The starting design was a 66-residue helical minibinder, modelled with its first two helices against the epoxyqueuosine reductase QueH from a Clostridiales bacterium. All structures and binding outcomes described here were computed, and none was measured.

Target sequence: MKKKLLLHSCCAPCTSGVLWQLNDYDITLLFYNPNIDTLQEYNKRLDALKDYISKVNLENNTNISIVAIPYTHDEFSTKIKGMEDEKEGGNRCKICFSLRLDYAGKYAKDNGFDIFATTLTVSPHKNFEIINTIGLSVGKKYDIEYLESNFKKNNGYLLSIQNSKKYGIYRQNYCGCNPNL

Starting binder sequence: QKEPLSIEELEELLKILQAFEEWPGSGPEFRNEMRYYNENYAFNIPPSWSIAETIEEVRRRLRAAQ

Computed backbone of the complex, before any changes:
């Protein structure tokens, strides 16, 4: 019997790079990304994810579902106050990862999932060691297993590019957080 | 202080660049990736270079490292 996996999805391209690695799980996607600075970009990324998953379900006769959390940005904006000029990869990004992973771990525990993971480790720019450290800590906090990963090393980023071409997936050119604009 | 990309890193980058070349909408992301490598490694690819020119240089560096 497959374990129930909650997979935090940062975007459709990243998700497309990792799904094939998770065939042994019963997957539910969680879309919770309060770092995204506008509702328009939030909806654009969510719609791209919905479109991609619809195509995957049709092609593979599967029923992968998406839990989409209503857009909110206020908690993130408040917590990063004073950090707007920090470079990517600094303390602002650690807060960003913590908010998203904490929500995912709690949601997974509260909703009967066996394990949670994130697509954040697909990006070559993100420090997968920091992300996994936060994920393991969240797993201990809520007593839920975190799937430690470096999806980039398993060709996840390359696959995300290839699948974006194949399925016409919107690929964003920034993380979604632009506190100075 | 910046290090060059390892053989394994260059091999991975070559595959990524080839995937960008195969996808016409990849231009902005290609530029972002090149900026990242120029900022974090001794990579030193001019910002004006095309994907094809960058592929050729990465192949040259792989041959030189072998």
């Amino acid at each position: 019997m497959k374990k129930k996996l909650l997979l935090h999805s940062c975007c459709a391209p990243c998700t497309s790079g990792v799904l094939w690695q998770l065939n042994d799980y019963d997957i539910t996607l969680l879309f919770y990304n309060p770092n995204i600075d506008t509702l328009q970009e939030y909806n654009k990324r969510l719609d791209a994810l919905k479109d991609y998953i619809s195509k995957v379900n049709l092609e593979n006769n599967t029923n992968i579902s998406i839990v989409a959390i209503p857009y909110t940005h206020d908690e993130f904006s408040t917590k990063i106050k004073g950090m707007e000029d920090e470079k990517e990869g600094g303390n602002r990004c650690k807060i960003c990862f913590s908010l998203r992973l904490d929500y995912a771990g709690k949601y997974a525990k509260d909703n009967g999932f066996d394990i949670f993971a994130t697509t954040l480790t697909v990006s070559p720019h993100k420090n997968f060691e920091i992300i996994n450290t936060i994920g393991l800590s969240v797993g201990k906090k809520y007593d839920i297993e975190y799937l430690e990963s470096n999806f980039k090393k398993n060709n996840g980023y390359l696959l995300s590019i290839q699948n974006s071409k194949k399925y016409g997936i919107y690929r964003q050119n920034y993380c979604g957080c632009n506190p100075n604009l | 202080q910046k290090e060059p990309l390892s053989i394994e890193e260059l091999e991975e980058l070559l595959k990524i660049l080839q995937a960008f070349e195969e996808w016409p909408g990849s231009g902005p992301e290609f530029r972002n990736e090149m900026r990242y490598y120029n900022e974090n490694y001794a990579f030193n690819i001019p910002p004006s270079w095309s994907i094809a020119e960058t592929i050729e240089e990465v192949r040259r560096r792989l041959r030189a490292a072998q």

Along the binder's first helix, Lys15, Ile16, Ala19 and Phe20 lay against a target helix bearing Tyr157, Leu158 and Ile161. Binder Glu22 and Trp23 met the target's Lys165, and Trp23 also reached Arg171. From the second helix, Glu29, Asn32, Glu33 and Tyr36 engaged target Tyr157 and the loop residues His125, Arg171 and Asn173. Each mutant was built from and compared with the reference, the best design up to that point.

The first mutant combined Glu29 to Trp with Asn32 to Gln in the binder's second helix. Glu29 had hydrogen-bonded to target Tyr157 and formed a salt bridge with Arg171, while Asn32 had bonded to the backbone of Asn173. The swaps were expected to leave affinity about intact. The complex could not be modelled reliably, so it was unclear whether anything replaced those polar contacts, and the reference stood.

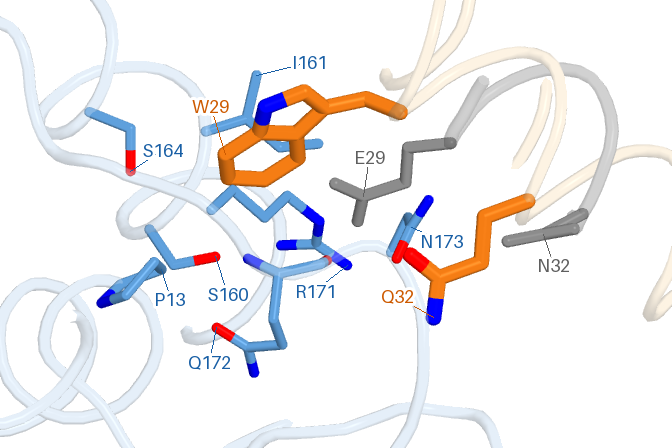
Glu29 to Trp and Asn32 to Gln near target Ile161, Arg171 and Asn173, with old side chains gray, new ones orange and target residues blue. Each close-up shows one of several predicted models, with close polar atoms joined by dashes; the text follows the consensus of the predictions, so the two can differ.

Phe20 to Trp enlarged a first-helix ring that had rested on target Ile161. Following the swap, the complex was predicted to be about equally stable. Its geometry was uncertain, but the extra aromatic bulk brought no evident benefit and was not kept.

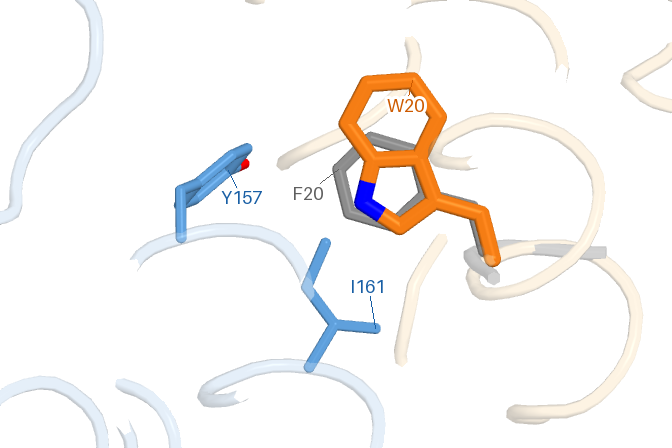
Phe20 to Trp beside target Tyr157 and Ile161.

Glu33 to Ser shortened a second-helix side chain that had hydrogen-bonded to target His125 and packed against both His125 and Tyr157. This weakened predicted binding and was discarded. No dependable pose emerged, though serine was probably too short to fill the space between those rings.

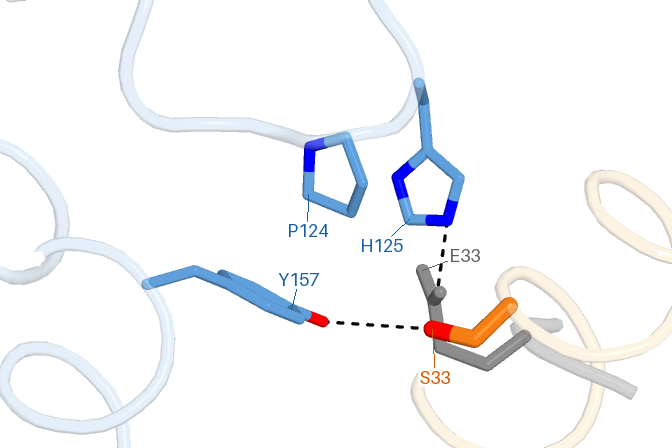
Glu33 to Ser with target Pro124, His125 and Tyr157.

Glu33 to Leu was paired with Tyr36 to His, one turn further along, where the tyrosine had leaned on target His125. The pair was a predicted improvement and became the reference. Leu33 gave up the hydrogen bond to His125 and packed against target Pro124 and Tyr157. His36 touched Pro124 and His125 and bonded to the Pro124 backbone. Elsewhere, binder Ile16 gained contact with target Leu158, Ala19 left Ile161, and Glu22 traded its backbone hydrogen bond to Lys165 for a salt bridge. Nonpolar cover for the proline and tyrosine rings plausibly helped, but neither swap could be credited alone.

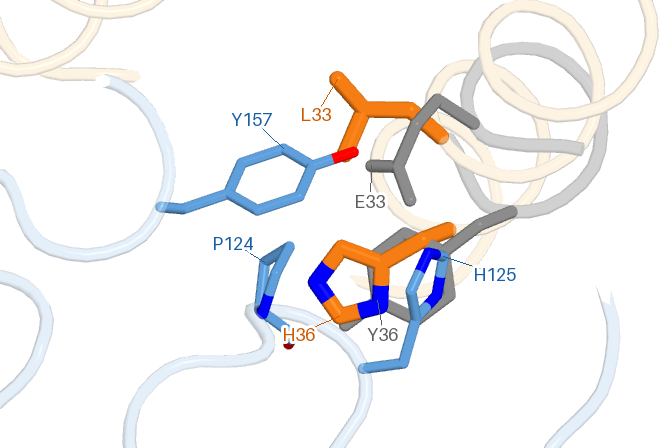
Glu33 to Leu and Tyr36 to His with target Pro124, His125 and Tyr157.

Tyr41 to Trp altered a binder loop residue that had only grazed target Lys152. Affinity was expected to remain much as it was. The tryptophan made no lasting contact with the target, suggesting that this position lay outside the working interface, and it was not retained.

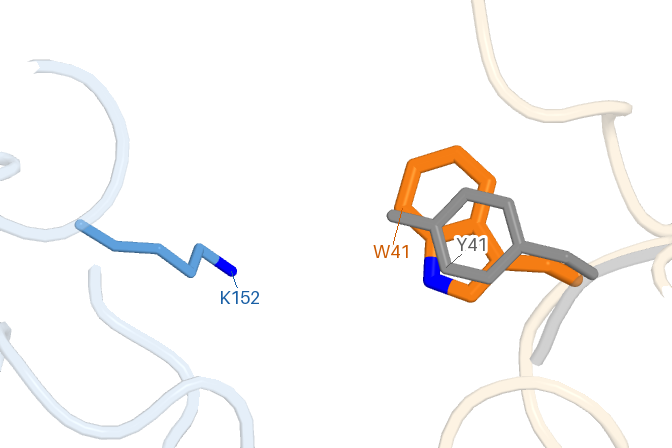
Tyr41 to Trp near target Lys152.

Leu33 to His put a polar ring in place of the side chain lying against target Pro124 and Tyr157. The resulting complex was predicted to be less stable. His33 nevertheless kept both contacts and added a hydrogen bond to target His125, while binder Phe20 gained contact with Tyr157. The contacts alone did not explain the loss. Partly burying a polar group may have cost more than the bond repaid, and Leu33 stayed.

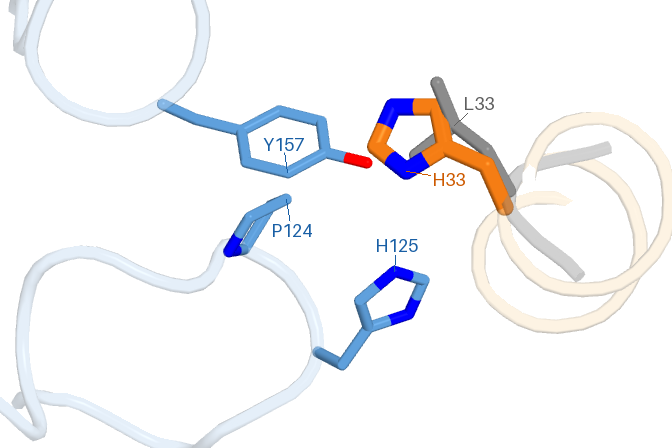
Leu33 to His with target Pro124, His125 and Tyr157.

Ile16 to Val and Leu33 to Lys were introduced together. Ile16 had packed from the first helix against target Tyr157 and Leu158, and Leu33 against Pro124 and Tyr157. The combination greatly weakened predicted binding and was dropped. No reliable pose was obtained. Trimming one hydrophobic neighbor of Tyr157 and placing a charge on another could each have hurt, and their effects could not be separated.

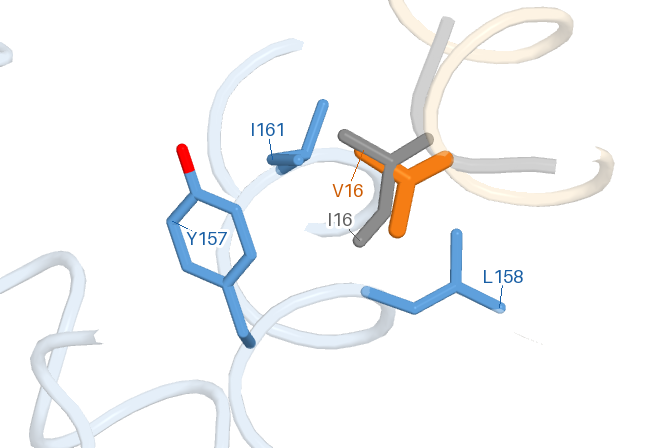
Ile16 to Val with target Tyr157, Leu158 and Ile161.

Glu12 to Gln removed a charge from the first helix, at a position that had brushed target Lys152 and Asn155. The prediction showed essentially no change from the reference, which was retained. Gln12 skimmed the same residues and Lys153, so the charge at this edge appeared to matter little.

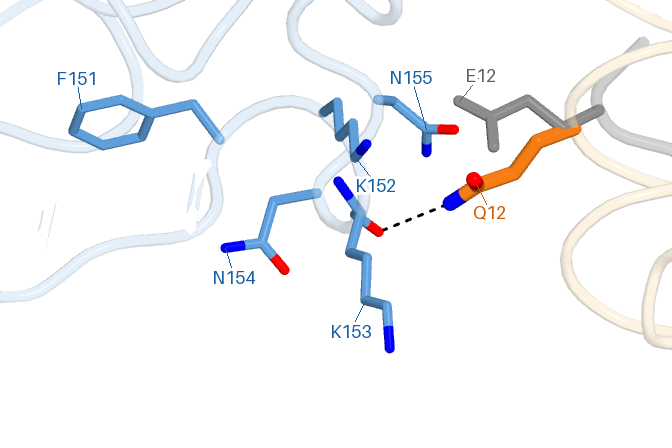
Glu12 to Gln near target Lys152, Lys153 and Asn155.

Asn32 to Arg lengthened a second-helix residue that, in the current reference, made only glancing contact with target His125 and Asn173. The swap was expected to raise affinity, and this mutant became the reference. Arg32 formed a salt bridge with target Glu88, packed against His125, Asn173 and Tyr174, and hydrogen-bonded to the Asn173 backbone. The gain probably came from reach and charge together, since arginine could lie along the target loops while delivering a positive group to an acid that asparagine had not contacted.

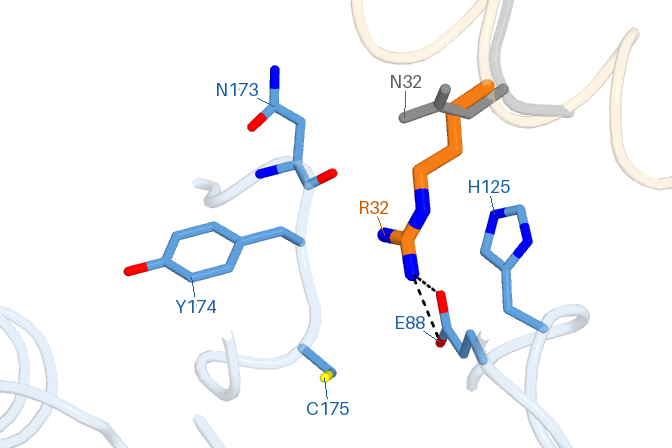
Asn32 to Arg among target Glu88, His125, Asn173 and Tyr174.

Phe20 to Glu was combined with Pro28 to Lys. Phe20 had covered target Ile161, and Pro28, early in the second helix, had rested on Asn173. Following these swaps, the complex was predicted to be far less stable, and neither was kept. The binder could not be placed with confidence. A carboxylate facing the nonpolar Ile161 was a plausible cause, although a contribution from Lys28 could not be excluded.

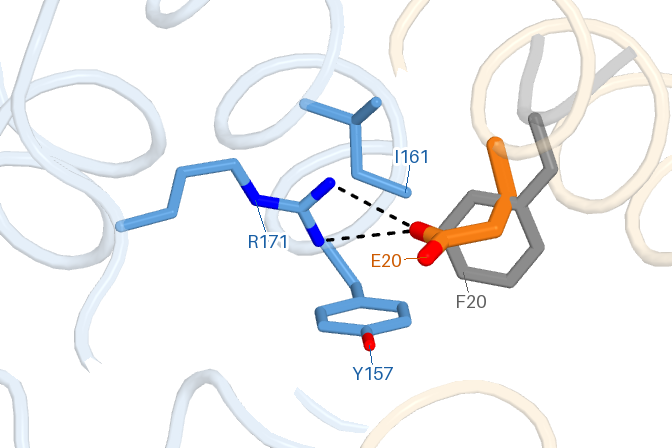
Phe20 to Glu with target Tyr157, Ile161 and Arg171.

Trp23 to Leu changed the loop just after the binder's first helix, where the indole had lain against target Arg171. This greatly strengthened predicted binding and was carried into the reference. Leu23 packed instead against target Ile161 and Lys165. Its neighbors gained contacts too: binder Ala19 with Ile161, Phe20 with Tyr157, and Glu22 with Lys165. The smaller, branched side chain probably let this whole end of the helix settle more closely onto the target helix.

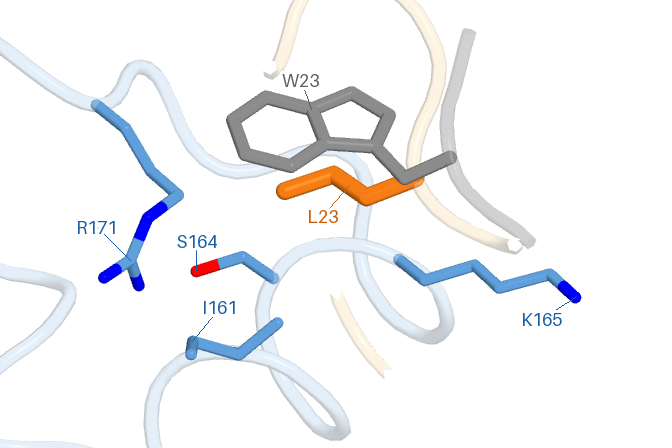
Trp23 to Leu with target Ile161, Ser164, Lys165 and Arg171.

Phe20 to Leu was made alongside His36 to Phe. Phe20 had spanned target Tyr157 and Ile161, while His36 had packed on His125 and bonded to the Pro124 backbone. The pair gave no appreciable predicted change, and the reference stood. Leu20 touched only Ile161, Phe36 lay against Pro124 and His125 without the hydrogen bond, and binder Glu22 lost its packing on Lys165. Nonpolar contact at both positions seemed sufficient, though opposing effects might have cancelled.

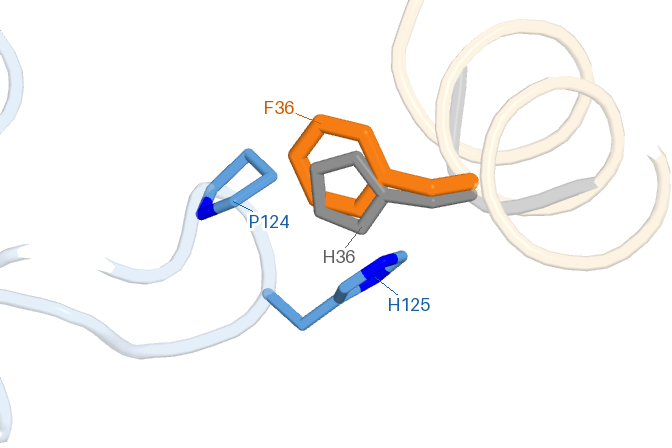
His36 to Phe with target Pro124 and His125.

Glu22 to Val was joined by Pro28 to Gly. Glu22 had engaged target Lys165 through packing, a salt bridge and a backbone hydrogen bond, and Pro28 had sat against Asn173. The swaps were expected to leave affinity roughly intact and were not adopted. Val22 kept only the packing on Lys165, and Gly28 scarcely reached Asn173. The lost contacts apparently contributed little, perhaps because water competed for them at the rim of the site.

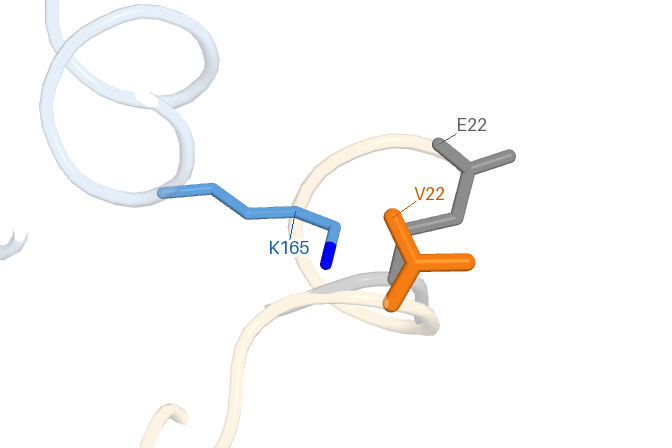
Glu22 to Val beside target Lys165.

Pro28 to Glu placed a flexible acid where the proline ring had met target Asn173. Following this swap, the modelled complex was about equally stable. Glu28 still packed on Asn173 and added a hydrogen bond to it, but the extra bond brought no evident advantage, and Pro28 remained.

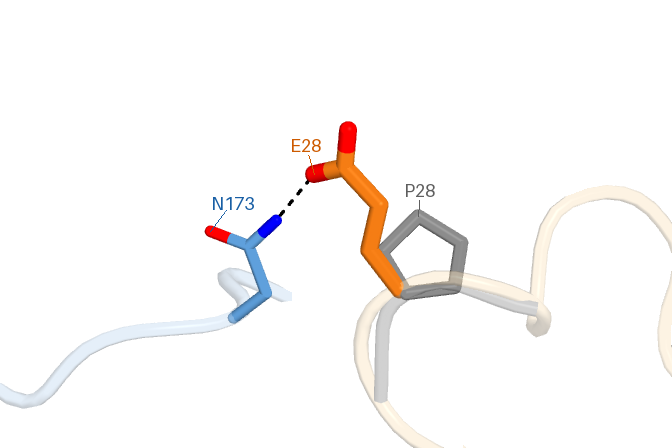
Pro28 to Glu beside target Asn173.

Glu29 to Asp removed one methylene from the side chain that had linked target Tyr157 and Arg171. This weakened predicted binding and was rejected. Asp29 kept the salt bridge with Arg171 but lost the hydrogen bond to Tyr157, and binder Glu22 no longer packed on Lys165. Aspartate was probably too short to serve both partners. That reading remained tentative, because tryptophan here had been tolerated alongside Gln32 in the starting design, albeit with an uncertain pose.

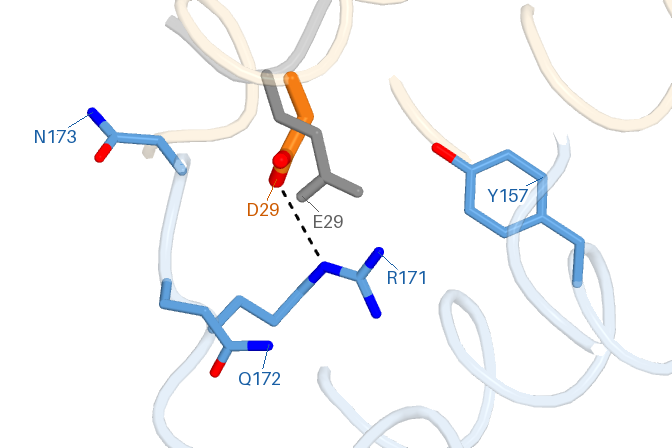
Glu29 to Asp with target Tyr157, Arg171, Gln172 and Asn173.

Glu53 to Gln neutralized a residue on the binder's third helix that had no steady contact with the target. It registered as no predicted change from the reference. Gln53 likewise stayed clear of the interface and was not carried forward.

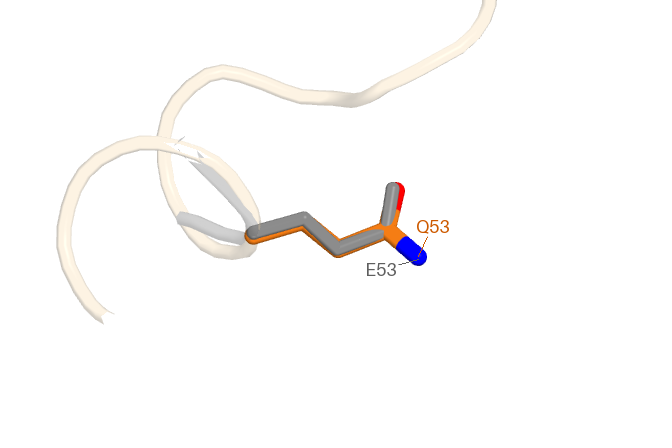
Glu53 to Gln, with no target residue near enough to be drawn.

His36 to Phe was made on its own, replacing the ring that had touched target His125 and bonded to the Pro124 backbone. Affinity was expected to stay about the same. Phe36 packed against both residues, suggesting that ring contact could stand in for the hydrogen bond, and the reference kept His36.

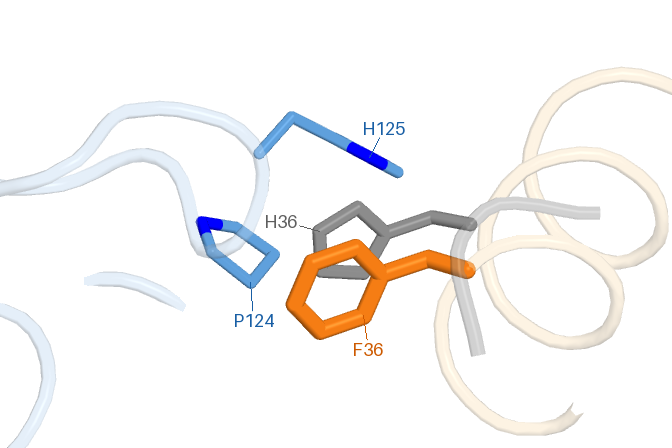
His36 to Phe against target Pro124 and His125.

The best design overall carried Trp23 to Leu, Asn32 to Arg, Glu33 to Leu and Tyr36 to His. It was predicted to bind far better than the starting design, and its interface was modelled with confidence.

Final binder sequence: QKEPLSIEELEELLKILQAFEELPGSGPEFRRLMRHYNENYAFNIPPSWSIAETIEEVRRRLRAAQ

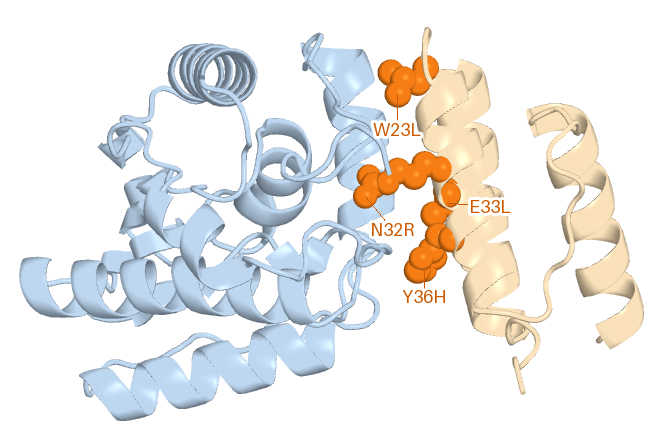
The whole final complex, with the target pale blue, the binder pale orange and side chains that differ from the start as orange spheres.

Taken together, the predictions favored a nonpolar binder face against target Tyr157, Leu158 and Ile161. Ile16, Ala19 and Phe20 supplied it, with leucine also tolerated at position 20, and leucine was strongly preferred to tryptophan at position 23. On the second helix, they favored arginine at 32 to reach target Glu88 and the Asn173 loop, glutamate over aspartate at 29 to bridge Tyr157 and Arg171, leucine at 33 against Pro124, and a histidine or phenylalanine ring at 36 beside His125. Binder positions 12, 22, 28, 41 and 53 offered no predicted gain with the residues tried. The predictions argued against serine or histidine at 33 and, on evidence from paired swaps only, against charges at 20 or 33. They also gave no reason to pursue extra hydrogen bonds at the expense of nonpolar fit.